A tyrosine on one strand of the target, a DUF1801 domain-containing protein from Micrococcales, lies beneath the third helix of a 65-residue minibinder. All structures and outcomes here are computed rather than measured, with effects on binding predicted from modelled interfaces.

Target sequence: MRAPLRQQWAGAARTSKSGARSSGTAKSSTRTPDAGASASGPATGPTDVDPRAYIDSLATPRRRVHGHLLLDIYSEVTGEPPVMWGPTMIGYGTYDYTYASGWSGTYFRSGFAPRKAALSLYGLPQEDDAPELWARFGKHRRGASCVYVNKPEDIDLDVLRELIRIGWESDSPHC

Starting binder: SLRAIFDEYFFEDSKDPHADLAYRQLLAGAETPAEFRAFAREESRINRAALRALRDEDDDYDDDD

In silico complex, binder last:
């Protein structure tokens, strides 16, 4: 089977950083209030928005419940605080990436977004890295860059915890 | 612009960092605007098919709240 389109042509070198960067280097900016904004990176990155307040603001009551559940699960497995990334994503940890073109930036290692259409799960391992776990996971679909789940009742949450752990410990970011 | 083309194909994800990372991955891999457009269309198609399949399974089981 051919590799997914993203892998087939992305060519990016992914520099995985275990918790050292997320745990040992998380200090305030070096200087004035705008010191951290000097880098020319992605248009979207971590924000100071409280992830719990964001989840409470979701229009759909069941997504508020789903968001809090996932918040607890991801926090427990990663051992890291949740951080809002852009307007809708809740991320844990960080890694740096560099494309062959020289374009680079920082992204979260693991995370999720409770979306209207589905729960989007990021940073989980590929099918081939944990085939027996994926077989037991429950109803899901794999997108180009994430895994979609309709609701937590459709999946085995203990399997989810293991998938999160495998992705978290991986040197390569996953969908 | 190329970002506007990407946003058209990635409606639900166009405003978050995952979409921005996907945009930059497509930009790094494409050598021409036409190639970029083809890649963006294909990734969007994959996502829409996945979401449709997920939704159809719920409808079949009457699993809505």
């Amino acid at each position: 089977m051919r590799a997914p389109l993203r892998q087939q042509w992305a060519g990016a070198a992914r520099t995985s950083k275990s918790g050292a960067r997320s745990s040992g280097t998380a200090k305030s900016s070096t200087r004035t209030p705008d010191a951290g904004a000097s880098a020319s990176g992605p248009a979207t990155g971590p924000t100071d928005v409280d992830p719990r307040a964001y989840i409470d603001s979701l229009a759909t009551p069941r997504r508020r419940v789903h968001g809090h559940l996932l918040l607890d699960i991801y926090s427990e497995v990663t051992g890291e605080p949740p951080v809002m990334w852009g307007p809708t994503m809740i991320g844990y940890g960080t890694y740096d990436y560099t494309y062959a073109s020289g374009w680079s930036g920082t992204y979260f290692r693991s995370g999720f977004a409770p979306r209207k259409a589905a729960l989007s799960l990021y940073g989980l391992p590929q099918e081939d890295d944990a085939p027996e776990l994926w077989a037991r996971f429950g109803k899901h679909r794999r997108g180009a860059s994430c895994v979609y789940v309709n609701k937590p009742e459709d999946i085995d949450l203990d399997v989810l915890r293991e998938l999160i752990r495998i992705g978290w410990e991986s040197d390569s970011p996953h969908c | 612009s190329l970002r506007a083309i990407f946003d058209e194909y990635f409606f639900e994800d166009s405003k978050d960092p995952h979409a921005d990372l996907a945009y930059r991955q497509l930009l790094a891999g494409a050598e021409t605007p036409a190639e970029f457009r083809a890649f963006a269309r294909e990734e969007s198609r994959i996502n829409r098919a996945a979401l449709r399949a997920l939704r159809d399974e719920d409808d079949d089981y009457d699993d809505d709240d």

That tyrosine, Tyr148, meets the binder's Ala50, Leu51 and Leu54, while binder helix 2 runs across the target's Tyr97, Tyr99, Trp103 and Tyr107. Each round makes substitutions in the incumbent, the best design so far, and is judged against it.

Round 1 tries Leu21→Ala/Glu42→Lys/Leu54→Phe, and the modelled interaction gets much weaker. Binder Leu21 had rested on the target's Tyr97 and Tyr107, Glu42 on its Leu5, and Leu54 in the patch around Tyr148. The variant cannot be placed reliably, so lost packing, charge reversal and crowding all remain possible causes.

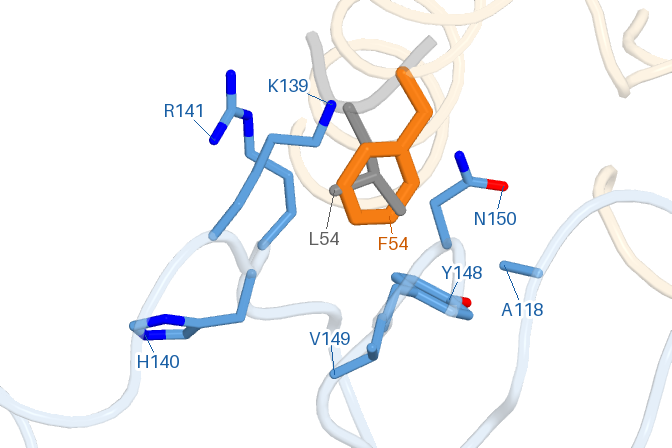
Leu54→Phe, with the old side chain gray, the new one orange, and target residues including His140, Arg141 and Tyr148 blue. The close-ups each come from a single predicted structure, whose polar contacts are dashed; the discussion ignores those that don't recur across predictions.

Round 2, Asn47→Glu/Leu51→Val in helix 3, also leaves the modelled interaction far weaker. Binder Asn47 had hydrogen-bonded to the backbone of target Ala144, and Leu51 had covered part of target Tyr148. No dependable pose shows what replaces these contacts.

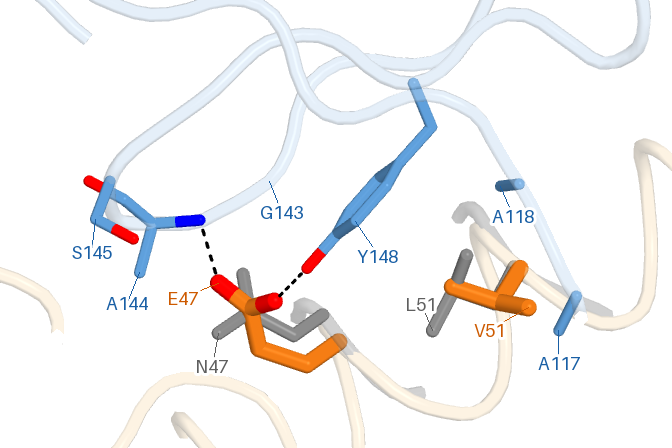
Asn47→Glu/Leu51→Val beside target Ala144, Ser145 and Tyr148.

With Glu42→Trp/Ala50→Gln in round 3, the modelled interaction weakens. Both helix 3 side chains grow where they had touched the target's Leu5 and Tyr148, respectively. Space may be limiting, but the variant's placement is too uncertain to tell.

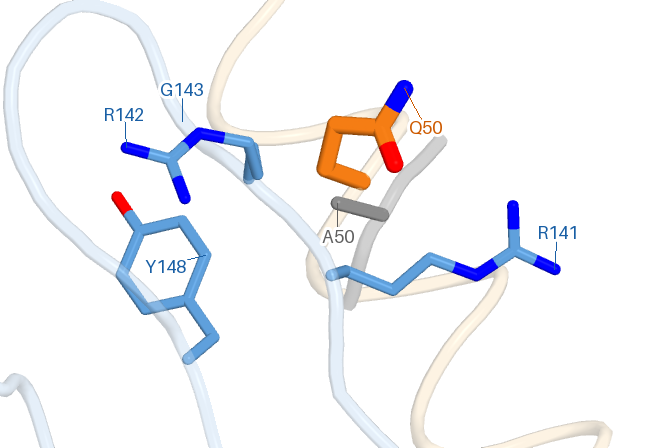
Ala50→Gln with target Arg141, Gly143 and Tyr148.

Round 4 brings Leu26→Phe/Ala28→Arg/Leu54→Asn and a much weaker modelled interaction. The original residues met the target's Trp9, Tyr99 and Tyr148 patch, in that order. A polar asparagine may be a poor substitute for leucine's packing, though again there is no trustworthy pose. The starting design remains the incumbent.

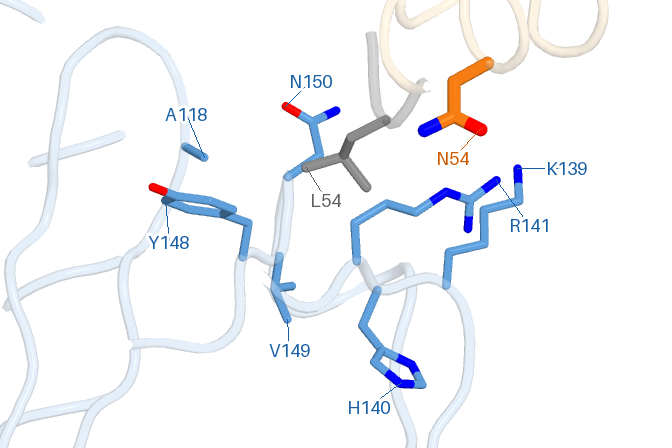
Leu54→Asn, laid onto the earlier design's pose, among target His140, Tyr148 and Asn150.

In round 5, Phe11→Asp/Ser14→Asn/Phe39→Trp makes the modelled interaction much stronger. In the binder's first loop, position 11 has no stable contact before or after, and Asn14 only grazes target Arg115 and Tyr148. Position 39 in helix 3 loses its contact with target Trp9. The binder shifts, however, and its Asp13, Lys15 and Asp16 gain contacts with target Ala117, Arg115 and Tyr122. A better-seated loop may explain the gain, although no single substitution can be credited. All three carry forward.

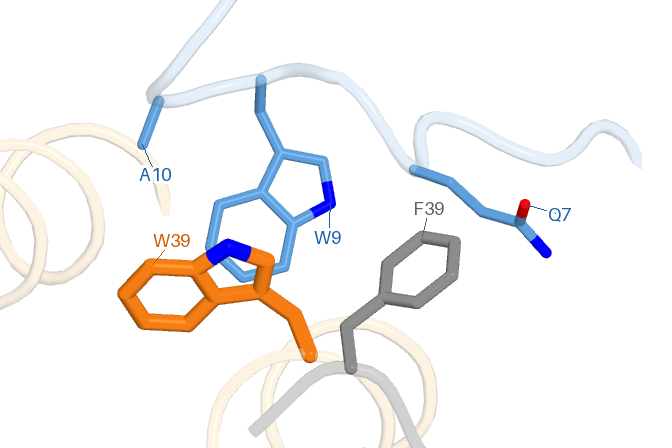
Phe39→Trp near target Gln7, Trp9 and Ala10.

Ala22→Phe/Leu27→Val/Asp60→Gln, in round 6, strengthens the modelled interaction. Position 22 in helix 2 trades packing against target Trp9 for a light touch on Leu5, position 27 still has no lasting contact, and position 60 in the tail gives up a salt bridge to target Lys151. These contacts do not explain the improvement. The variant becomes the incumbent.

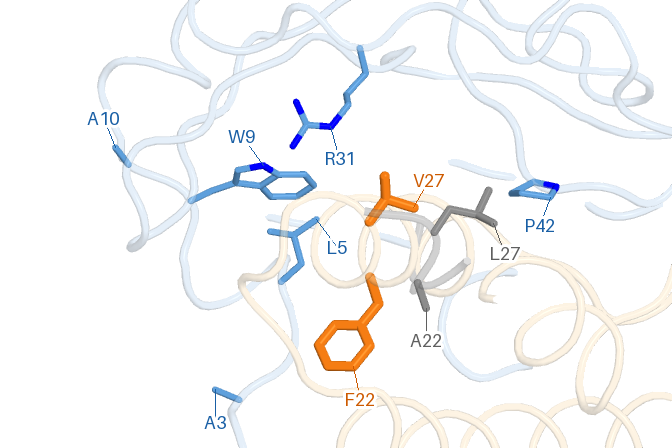
Ala22→Phe/Leu27→Val with target Leu5, Trp9 and Pro42.

Round 7 makes Glu31→Ile/Trp39→Phe, and the modelled interaction gets stronger. Binder loop position 31 exchanges a salt bridge with target Arg2 for packing against Leu5. The restored Phe39 reaches the target's Leu5 and Arg6, where tryptophan had no settled partner. Together they plausibly build a hydrophobic cluster around that leucine, and both are kept.

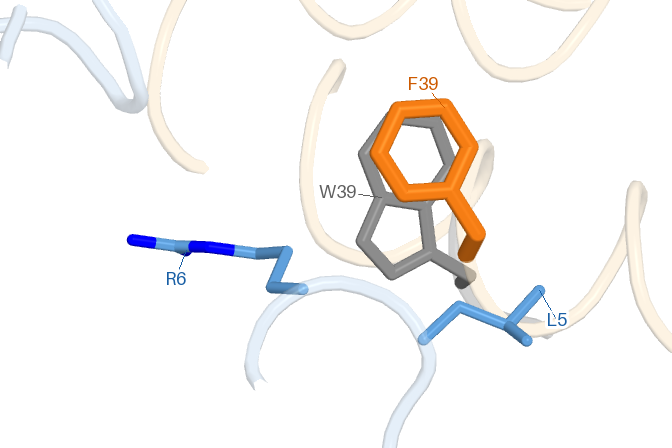
Trp39→Phe beside target Leu5 and Arg6.

After Asp7→Val/Glu43→Asp/Asp58→Glu in round 8, the modelled interaction is far weaker. Binder position 7 loses a faint contact with target Ser40, while position 43 keeps its salt bridge to target Arg6. The longer Glu58 adds a bridge to target Lys139 but loses the hydrogen bond and packing with Asn150. The pose also shifts and binder Asp13 loses its hold, suggesting that an extra charge pair cannot make up for a disturbed fit.

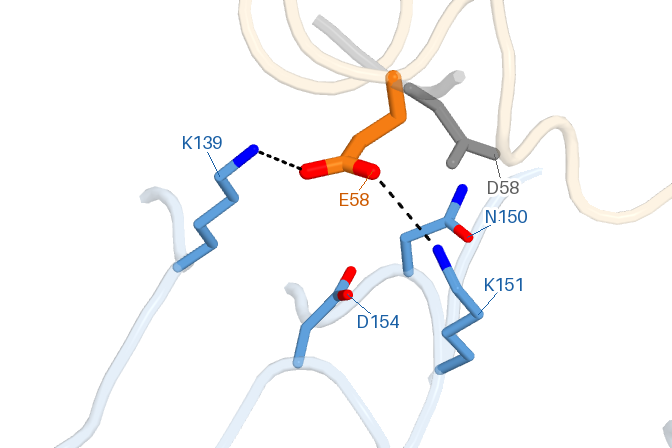
Asp58→Glu among target Lys139, Asn150, Lys151 and Asp154.

Round 9 tests His18→Ala/Asp20→Ile in helix 2, which greatly weakens the modelled interaction. Binder His18 had lain against target Trp9 and Ser145, whereas alanine only brushes the serine. Binder Asp20 had hydrogen-bonded to target Tyr107 and the backbone of Ala43 and Thr44. Isoleucine still packs there, but its side chain cannot make those bonds.

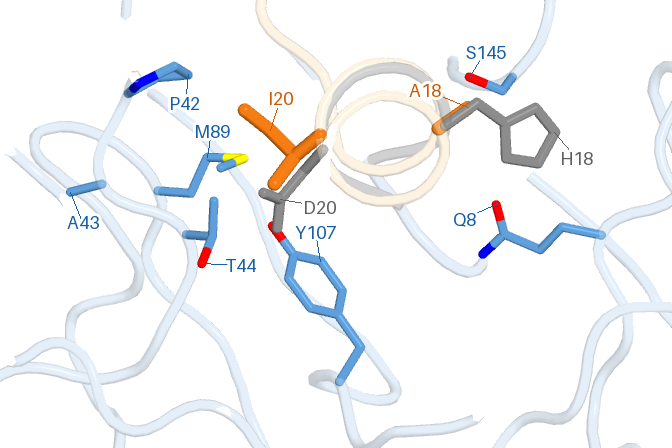
His18→Ala/Asp20→Ile with target Ala43, Thr44, Tyr107 and Ser145.

For Pro17→Gln/Glu43→Gln/Ile46→His, round 10 gives a much weaker modelled interaction. Binder Gln17 and His46 both add hydrogen bonds, but position 17 loses proline's packing against target Met89 and Tyr122, and neutral Gln43 loses the bridge to target Arg6. The new bonds may not repay those losses, since polar groups must shed water to form them.

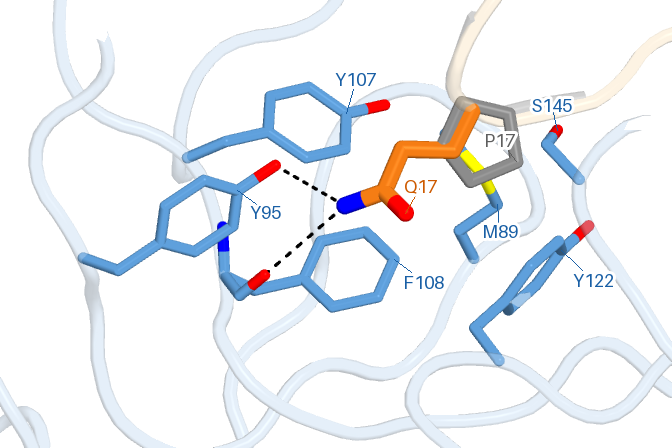
Pro17→Gln among target Met89, Tyr95, Tyr107 and Tyr122.

Round 11 introduces Asp13→Phe/Lys15→Tyr/Glu43→Phe, and the modelled interaction weakens sharply. All three rings find something to pack against. However, the binder loop gives up hydrogen bonds to the target backbone at Lys116, Ala117, Ala39 and Gly41, and the bridge to target Arg6 disappears. Added nonpolar surface seems a poor exchange for these polar contacts.

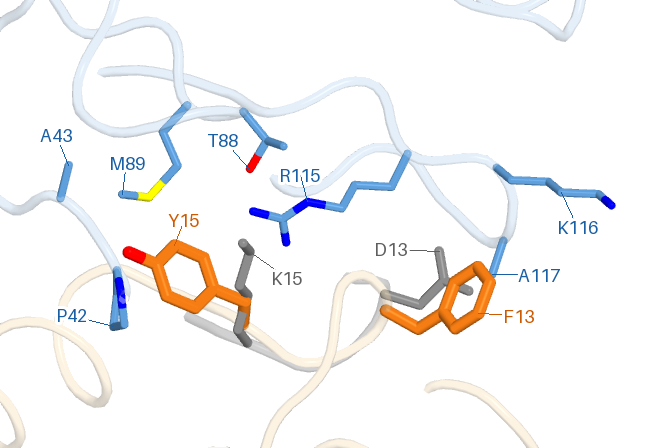
Asp13→Phe/Lys15→Tyr near target Met89, Arg115, Lys116 and Ala117.

In round 12, Asp20→Trp/Glu43→Trp yields a weaker modelled interaction. Binder Trp20 lies against target Ala43, Thr44 and Met89, and Trp43 against target Ala144 and Ser145. Both rings find room, so the likelier cost is the loss of the acids' hydrogen bonds and salt bridge.

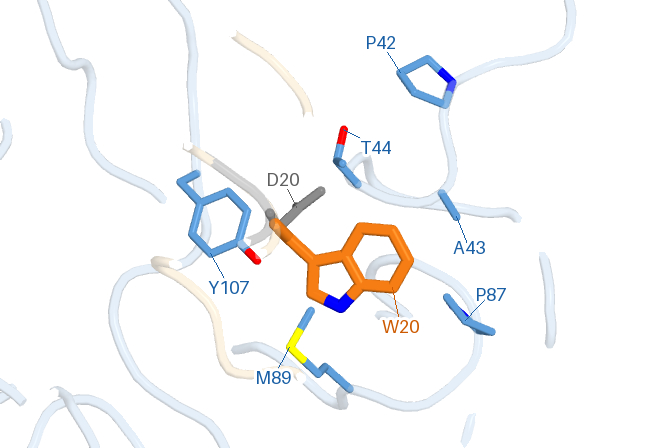
Asp20→Trp beside target Ala43, Thr44, Met89 and Tyr107.

Asn47→Glu/Glu57→Asp follows in round 13, leaving the modelled interaction much weaker. Binder Glu47 adds hydrogen bonds to target Ser145 and Tyr148, and Asp57 keeps the bridge to target Arg141. Yet the binder shifts, and its Glu12 and Asp13 lose hydrogen bonds to the target's Arg115–Ala117 loop. The local gains may come at the expense of fit elsewhere.

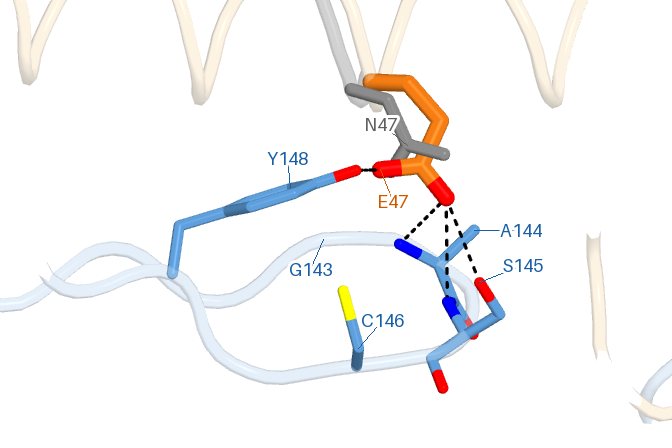
Asn47→Glu with target Gly143, Ala144, Ser145 and Tyr148.

Round 14 combines Lys15→Tyr/Gln25→Arg/Asn47→Glu, and the modelled interaction gets far weaker. Binder Tyr15 bonds to target Thr88 and Arg115 in place of Ala39 and Gly41, while Arg25 keeps target Tyr99 but loses Trp103. Binder Glu47 again bonds to target Tyr148. Burying its charge may be costly, though it is never tested alone.

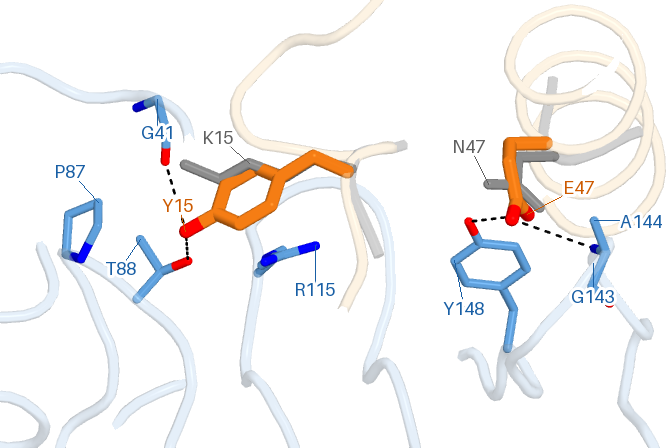
Lys15→Tyr/Asn47→Glu with target Thr88, Arg115, Ala144 and Tyr148.

With Phe6→Trp/Tyr23→Trp in round 15, the modelled interaction is weaker. Both rings, on helices 1 and 2, still touch target Pro42, and position 23 trades target Thr44 for Gly41. Binder Asp16 gains a salt bridge to target Arg115, but Asp13 loses its bonds to the target backbone, perhaps because the larger rings reseat the intervening loop.

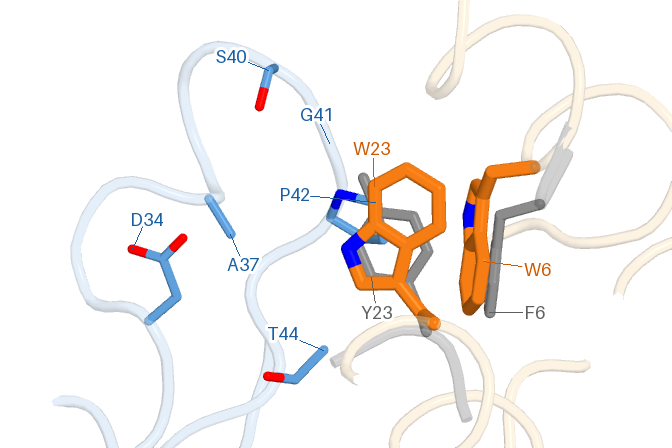
Phe6→Trp/Tyr23→Trp around target Gly41, Pro42 and Thr44.

Round 16, Glu43→Met/Leu54→Tyr, makes the modelled interaction much weaker. Methionine reaches target Trp9 but cannot form the salt bridge with Arg6. Binder Tyr54 bonds to the backbone of target Asn150 but loses leucine's contacts with His140 and Tyr148, and the pose shifts. The ring probably fits this patch less well.

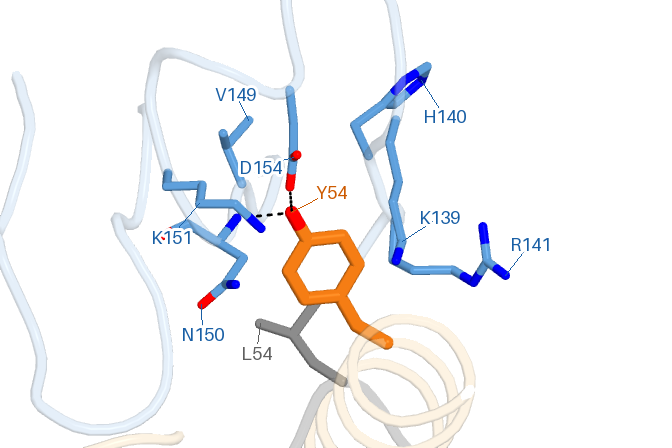
Leu54→Tyr among target Lys139, His140, Arg141 and Asn150.

The best design overall is the round 7 incumbent, whose modelled interaction is much stronger than the start's and whose interface is predicted with confidence. It carries Phe11→Asp/Ser14→Asn/Ala22→Phe/Leu27→Val/Glu31→Ile/Asp60→Gln.

Final binder: SLRAIFDEYFDEDNKDPHADLFYRQLVAGAITPAEFRAFAREESRINRAALRALRDEDDQYDDDD

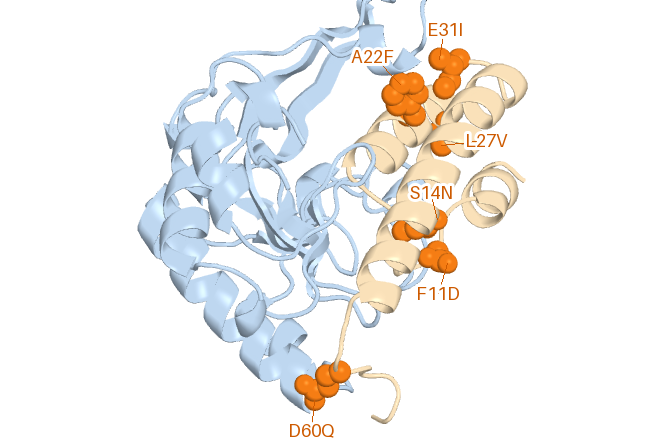
The final complex, with the target pale blue, the binder pale orange, and side chains that differ from the start as orange spheres.

The predictions favor a binder with aliphatic side chains at positions 50, 51 and 54 over target Tyr148, and a neutral Asn47 bonding to the target backbone nearby. On helix 2, they favor Pro17 and Leu21 against the target's tyrosines, with His18 beside its Trp9 and Ser145. Hydrophobic residues at binder positions 22, 31 and 39 suit target Leu5. The preferred polar anchors are binder Asp13, Lys15 and Asp20 for the backbone of target loops, Glu43 for target Arg6, and Asp58 for target Asn150 and Lys151.

The predictions disfavor aromatic or polar replacements for binder Leu54, glutamate at 47, and trading polar anchors for hydrophobic bulk. Because substitutions always come in groups, each preference is an inference. Several weaker variants gain contacts locally while losing those of the binder's first loop, so any new contact is best weighed against what changes across the rest of the interface.